Tuning a minibinder against a plant hydrolase domain

The target is an AB hydrolase-1 domain-containing protein from Phaseoleae.

Target sequence: MATTKKCLSEALNARSEGSGAETVVLAHGYGMDQSIWDKVVPLLVENYRVVRFDWACAGTVKNQGLYHPVKYSSYEAFADDLITLLHEMNLKAVTFVGNSMSGIIGCIASVKSPQLFNTLVLVGSSPRFLNSDDYEGGFHR

Starting minibinder: SLTEEEEDAEILKILKNKENPSPNSISYEFDGEKINLYFIGGDPDVEASYKSTKNELEISIGDITLKLEKKKDGKVEPDISDS

The predicted pose of the binder on its target:
């Protein structure tokens, strides 16, 4: 059977570019999609395998039913998707770069499945995103 | 308050130097796995630190503390506090 187990990675438009012993995973922030990384990816692929994807809440995800508001009412659901994605792509000990709230999601995922991560890079991330007064809806409508 | 180009440059700089983490990065260990954490776009005068126990990671950035506790069922619910 030549069937692959890539259901979530395909649904989230996961892309792998470049090659190298180390893998860098790029996660977009609030209201965006993987295109925010368009300028940095060409600079990384010379030395790294670069993976980027769209979160379930992104407008670029073709199956809009994938984003169920009750399921994604917390960041843990996004962290679980990340963990599933990394497993599907057979990735371990990655460098994860998270923009905005995705940095916090990466921290959650690293506590849940530490073996998947070597390095976390938080870009413009603050724990204040989890404070209700500063929360701008993240991956909510 | 970094531009996109400045953030990208910082990403590249971190990746080139991962084997020798800067004093401004945090290293923590959870379930025997060592993880390095870097911040980009934070206030340069703000220090970051961490504590970890068997089931909890605590990351402090200035006055803000993020606590991540791994429950018995594997769930993690973040908790934030100001000091």
């Amino acid at each position: 059977m030549a069937t692959t187990k890539k259901c979530l990675s395909e649904a989230l438009n996961a892309r792998s570019e470049g090659s190298g012993a180390e893998t860098v995973v790029l996660a977009h922030g609030y209201g965006m999609d993987q295109s925010i990384w368009d300028k940095v990816v060409p600079l990384l692929v010379e030395n790294y395998r670069v993976v980027r994807f769209d979160w379930a809440c992104a407008g670029t995800v073709k199956n809009q039913g994938l984003y169920h508001p009750v399921k994604y009412s917390s960041y843990e659901a996004f962290a679980d998707d990340l963990i599933t994605l990394l497993h599907e792509m057979n990735l371990k000990a990655v460098t994860f770069v998270g923009n905005s709230m995705s940095g916090i999601i990466g921290c959650i995922a690293s506590v849940k499945s530490p073996q998947l991560f070597n390095t976390l890079v938080l870009v413009g991330s603050s724990p204040r995103f989890l404070n209700s007064d500063d929360y701008e809806g993240g991956f909510h409508r | 308050s970094l531009t996109e180009e400045e953030e990208d440059a910082e990403i590249l700089k971190i990746l080139k130097n991962k084997e020798n983490p800067s004093p401004n990065s945090i290293s923590y260990e959870f379930d025997g796995e060592k993880i390095n954490l870097y911040f980009i776009g934070g206030d340069p005068d703000v220090e970051a630190s961490y504590k970890s126990t068997k089931n909890e990671l605590e990351i402090s950035i200035g006055d803000i503390t993020l606590k991540l506790e791994k429950k018995k069922d594997g769930k993690v619910e973040p908790d934030i506090s100001d000091s």

Every structure and every effect on binding described here comes from computation, not from an experiment.

After D31L+F39Y, predicted binding remains comparable, so the starting design stays the current lead. The binder's loop residue 31 rests on the target's P114 as either aspartate or leucine, while its aromatic ring at 39 trades the target's L122 for S125. Extra hydrophobicity in the loop brings no evident gain.

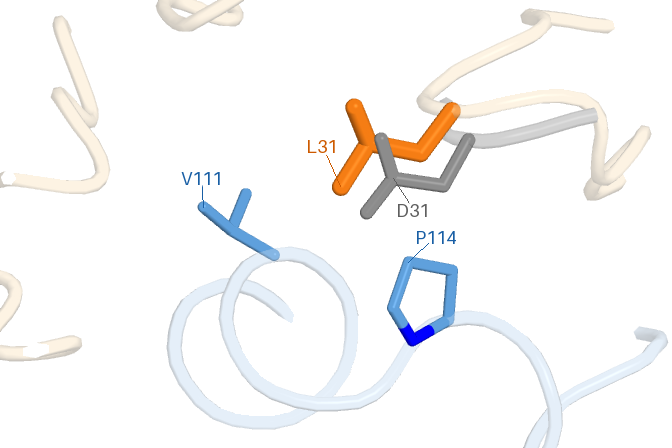
D31L beside the target's V111 and P114, with the old side chain gray, the new one orange and target residues blue. In every panel, a dashed line is a polar contact in that particular model; the text follows the consensus of the predictions, so the two can differ.

Relative to the current lead, L15M+I61V is predicted to bind about the same. Methionine, flexible and nonpolar, preserves leucine's packing from the binder's helix against the target's V24, Y48 and T95, along with the backbone hydrogen bond to Y48. The smaller V61 exchanges the target's P127 for L130.

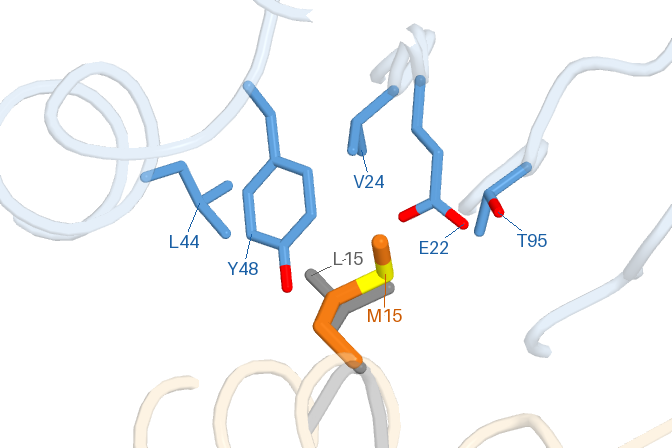
L15M with the target's E22, V24, L44, Y48 and T95.

The modelled interaction suffers with K75I+V76Y. In the binder's last strand, K75 lies against the target's E76, while V76 forms a backbone hydrogen bond to that residue and nestles among I108, V111 and K112. Neither replacement holds a lasting contact, and the binder shifts position, suggesting that this stretch helps seat it.

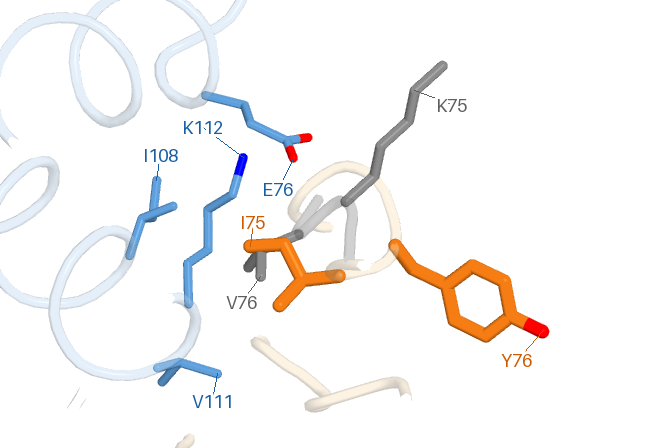
V76Y and K75I with the target's E76, I108, V111 and K112.

Predicted binding deteriorates after E7A+L37E+P78S. Alanine only grazes the target's V123, and serine gives up proline's contacts with the target's I108 and L130. The binder's E37 still lies on the target's L120 and L122, but puts a charge against greasy side chains. Any of these could contribute.

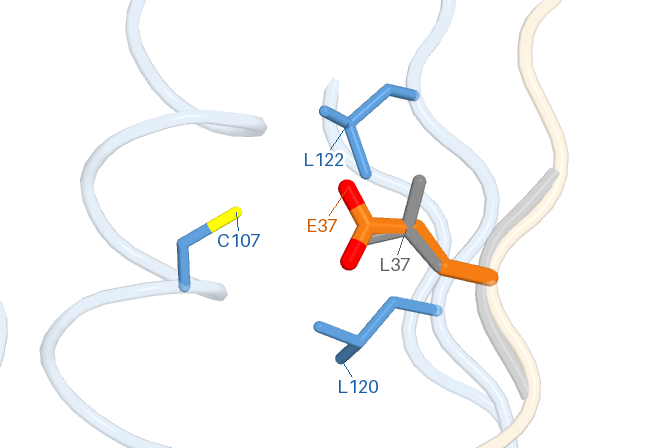
L37E with the target's C107, L120 and L122.

I40T+V76D is expected to bind far worse than the current lead. The binder's T40 keeps the backbone hydrogen bonds that pair its second strand with the target's L122 and G124, but loses side-chain packing on V121. Aspartate abandons valine's contacts at 76, and the binder moves. Both mutations bring polar groups to largely nonpolar surfaces, a likely cost.

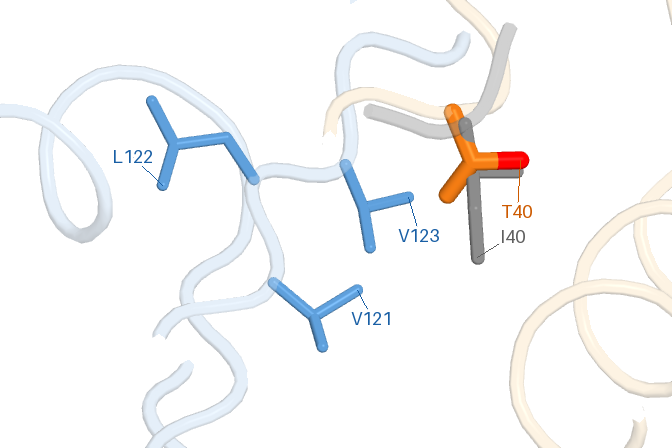
I40T with the target's V121, L122 and V123.

The computed interaction suffers badly with I11V+L12Y+L68A. On the binder's helix, V11 loses the target's V123 and Y12 loses the target's L44. In its fifth strand, alanine reaches only the target's V111, where leucine also covers C107 and I108. Thinner hydrophobic packing is a plausible cause, though the blame cannot be divided.

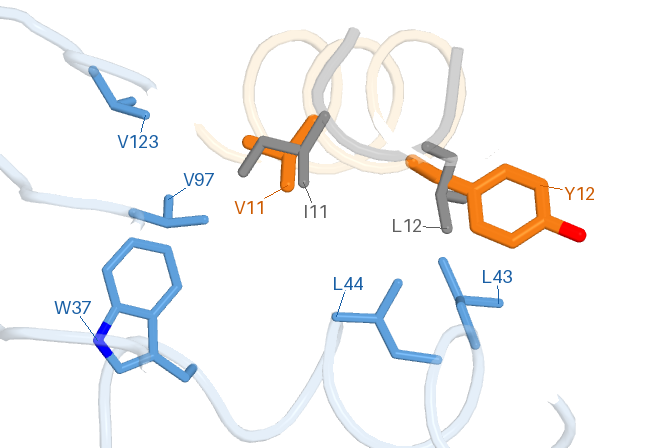
I11V and L12Y with the target's W37, L43, L44, V97 and V123.

With E33H+P78Y, predicted binding improves, and this variant becomes the current lead. Histidine keeps glutamate's contacts with the target's P114 and Q115. Tyrosine gives up the target's L130 but retains I108, and adds packing on Y75 and a hydrogen bond to its backbone. A ring with a polar tip seems well suited here, although the histidine may also help.

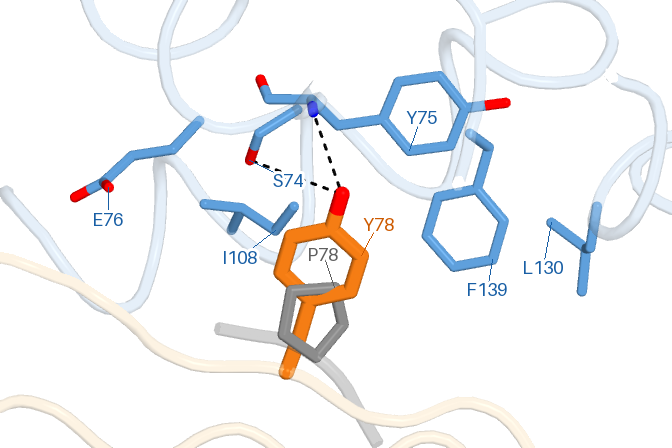
P78Y with the target's S74, Y75, E76, I108, L130 and F139.

Y28F+H33K+G42F is predicted to bind better still, and takes over as the current lead. Without its hydroxyl, the binder's residue 28 exchanges a hydrogen bond to the target's S110 for packing on L120. Lysine stays on the target's P114, and its long reach allows hydrogen bonds to N118 and the F117 backbone. The binder's F42 merely brushes the target's G124, so the other mutations offer the more obvious explanation.

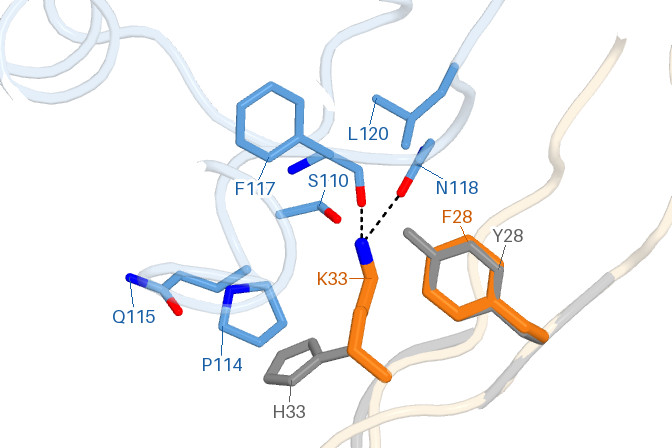
H33K and Y28F with the target's S110, P114, Q115, F117, N118 and L120.

The modelled interaction is essentially unaffected by K18P+T53S, and neither mutation is kept. Proline removes the binder's salt bridge to the target's E22, while residue 53 has no persistent target contact in either form. That salt bridge appears dispensable.

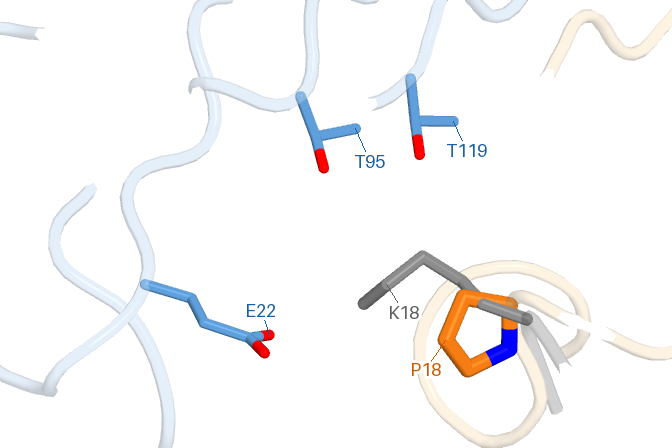
K18P with the target's E22, T95 and T119.

Predicted binding deteriorates after I11L+L15D. The binder's residue 11 leaves the target's W37, V97 and V123 and only skims R128. Aspartate loses leucine's packing at 15 and sits near the target's E22, where like charges would repel. Neighboring helix contacts also rearrange, suggesting that the helix is dislodged.

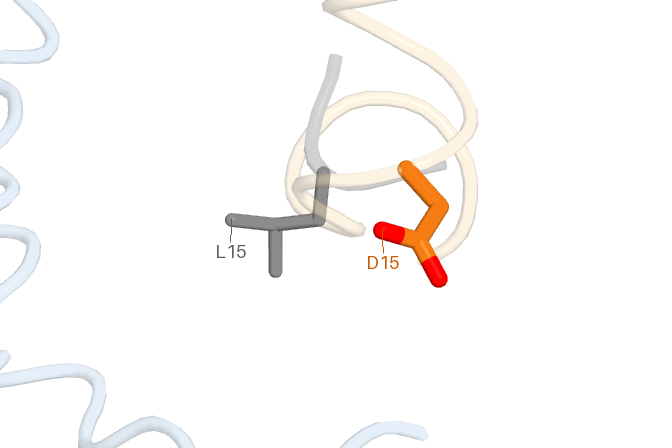
L15D, with the old binder laid onto the new pose and no target residue close enough to draw.

Compared with the current lead, L15R+I59L is expected to bind worse. Arginine holds on to the target's Y48 and hydrogen bonds to N47, but releases V24 and T95, and other helix contacts fall away. The binder's L59 settles more firmly on the target's C107. Since methionine was tolerated at 15, that site seems to prefer an uncharged, hydrophobic side chain.

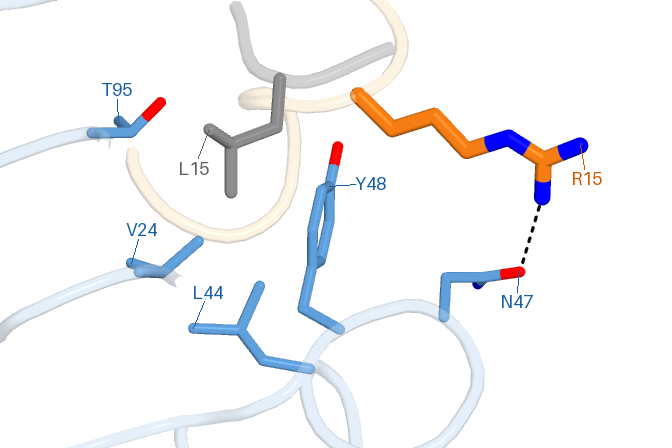
L15R with the target's V24, L44, N47, Y48 and T95.

The computed interaction is about the same with E4Q+D8F. Glutamine adds a hydrogen bond to the backbone of the target's I36, and phenylalanine extends aspartate's contact with the target's V40 to W37 and K39. These additions near the start of the helix bring no clear benefit and are not kept.

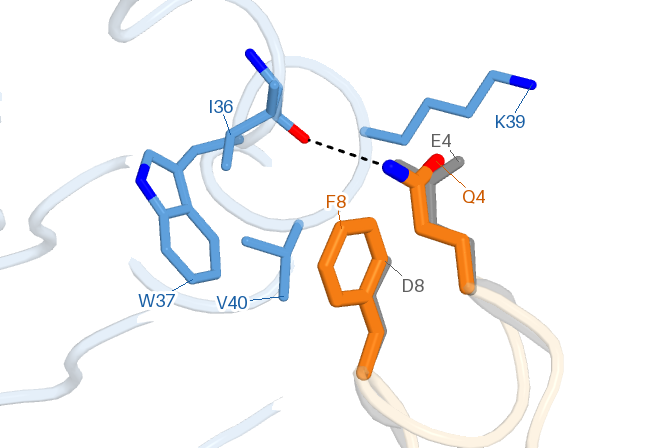
D8F and E4Q with the target's I36, W37, K39 and V40.

After I59L+V76Y+Y78D, predicted binding declines. The binder's L59 again meets the target's C107. This time Y76 does pack in valine's place, but without the backbone hydrogen bond to the target's E76. Aspartate at 78 loses the target's Y75 and scarcely reaches I108. The last strand probably grips less well in the model, as the binder's G74 also loses its hydrogen bond to the target's K112.

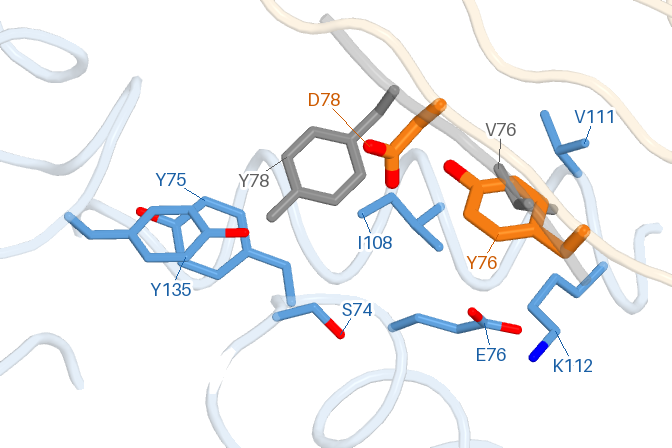
V76Y and Y78D with the target's S74, Y75, E76, I108, V111, K112 and Y135.

I64Q+K75S is expected to bind about as well as the current lead. Where isoleucine only brushes the target's P127, glutamine packs on P127 and R128 and hydrogen bonds to S126 and the R128 backbone. Serine loosens the contact with the target's E76. The effects may cancel, or both may be small.

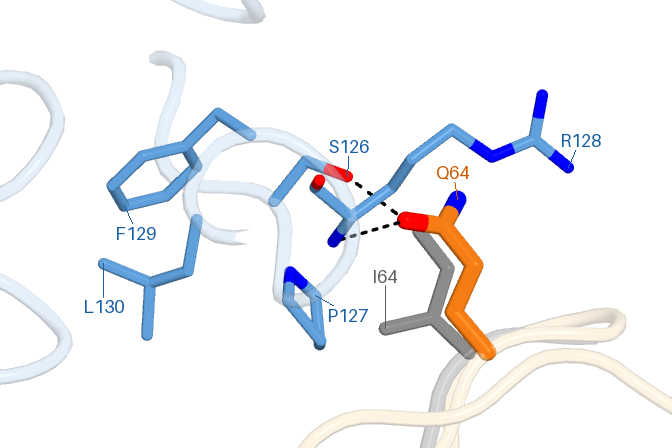
I64Q with the target's S126, P127, R128, F129 and L130.

The modelled interaction suffers heavily with L2F+L68Q. The binder's residue 2 has no regular target contact before or after. Glutamine at 68, like alanine earlier, keeps the target's V111 but loses C107 and I108. This repeated pattern suggests that leucine's nonpolar bulk matters against that target helix.

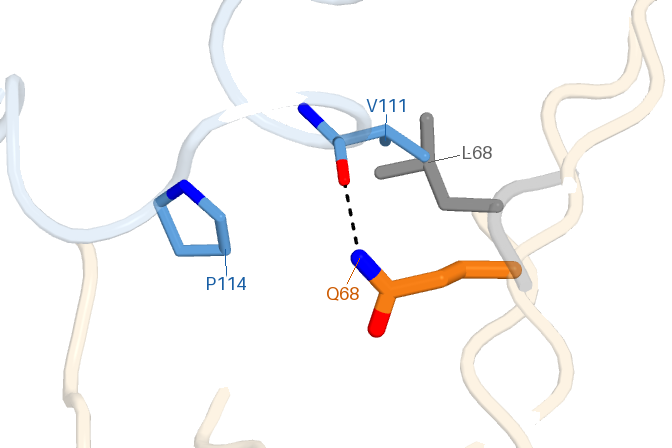
L68Q with the target's V111 and P114, the old binder laid onto the new pose.

Predicted binding remains comparable after E4R+N36S+L57V. Arginine reaches the target's W37 and hydrogen bonds to N99, while valine keeps leucine's contact with the target's V111. Serine preserves the strand pairing with the target's N118 and L120, which makes sense because those hydrogen bonds use the backbone.

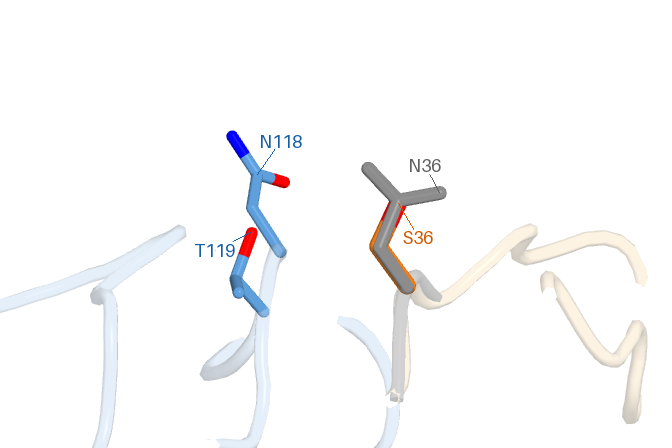
N36S with the target's N118 and T119.

N36R+L37I+Y78I is predicted to bind worse than the current lead. Arginine maintains the strand pairing, and I37 still covers the target's L120 and L122. The clearest change is at binder position 78, where isoleucine retains the target's I108 but neither packs on Y75 nor bonds to its backbone. This supports a role for tyrosine without isolating it.

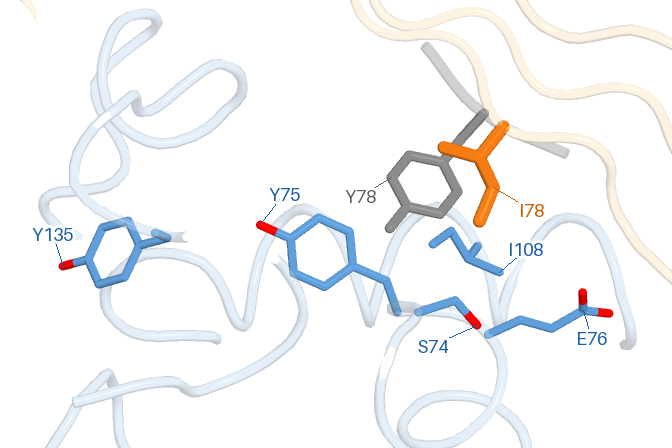
Y78I with the target's S74, Y75, E76, I108 and Y135.

The computed interaction is largely unaffected by Y38L+I64M. Leucine reproduces tyrosine's packing on the target's T119 and V121 and its backbone bonds to L120 and L122, so the ring looks optional. Methionine drops an already faint contact with the target's P127.

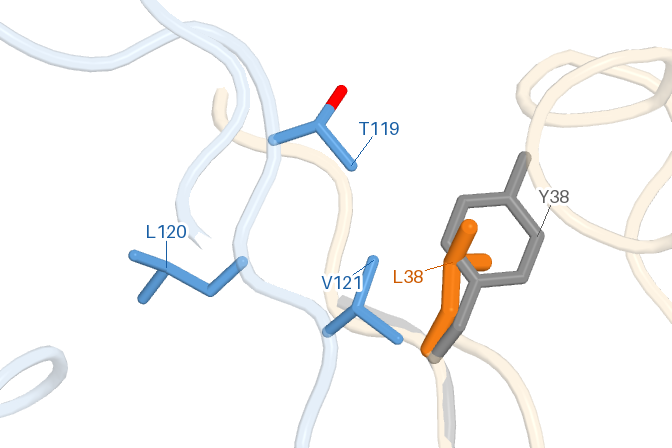
Y38L with the target's T119, L120 and V121.

Predicted binding deteriorates sharply after L2V+L57F. The binder's residue 2 still has no lasting partner, and F57 touches the target's V111 just as leucine does, so the contacts do not explain the drop. Crowding by the ring is possible, given that valine was tolerated, but both variants altering L2 also fared very poorly.

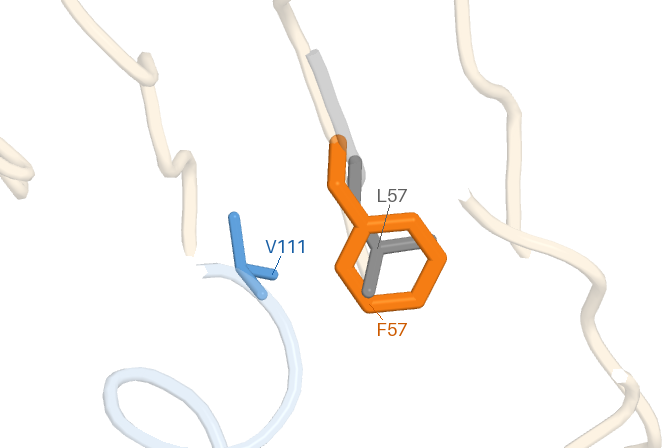
L57F with the target's V111.

The best design overall is the lead made by E33H+P78Y followed by Y28F+H33K+G42F. It differs from the start by Y28F+E33K+G42F+P78Y and is predicted to bind better, with a confidently modelled interface.

Final sequence: SLTEEEEDAEILKILKNKENPSPNSISFEFDGKKINLYFIGFDPDVEASYKSTKNELEISIGDITLKLEKKKDGKVEYDISDS

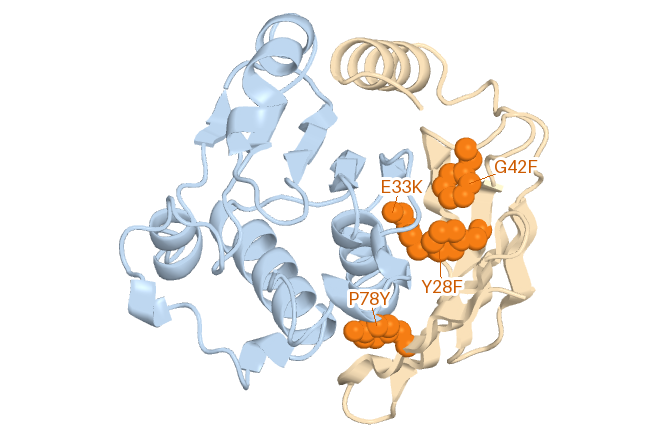
The whole final complex, with the target pale blue, the binder pale orange and side chains that differ from the start as orange spheres.

For this target, the predictions favor a paired strand flanked by hydrophobic packing. Binder residues 36, 38 and 40 bond through their backbones to the target's N118, L120, L122 and G124. Side chains at 36 and 38 have some freedom, while L37 and I40 are best left as they are. On one flank, the binder's helix uses I11 against the target's W37, V97 and V123, L12 against L43 and L44, and leucine or methionine at 15 against V24, Y48 and T95.

On the other flank, the target's C107, I108 and V111 appear to want compact aliphatic partners: leucine at binder position 68, valine at 76, and leucine or valine at 57. The favored design adds tyrosine at 78 against the target's Y75, phenylalanine at 28 against L120, and lysine at 33 reaching F117 and N118, though these were only tested in combination with other mutations.

The predictions argue against charges at binder positions 15, 37, 76 and 78, small or polar residues at 68, and bulky rings at 57 or 76, with unexplained grounds for caution at 2. Extra contacts at the margins, from binder positions 4, 8 and 64, bring no clear predicted gain.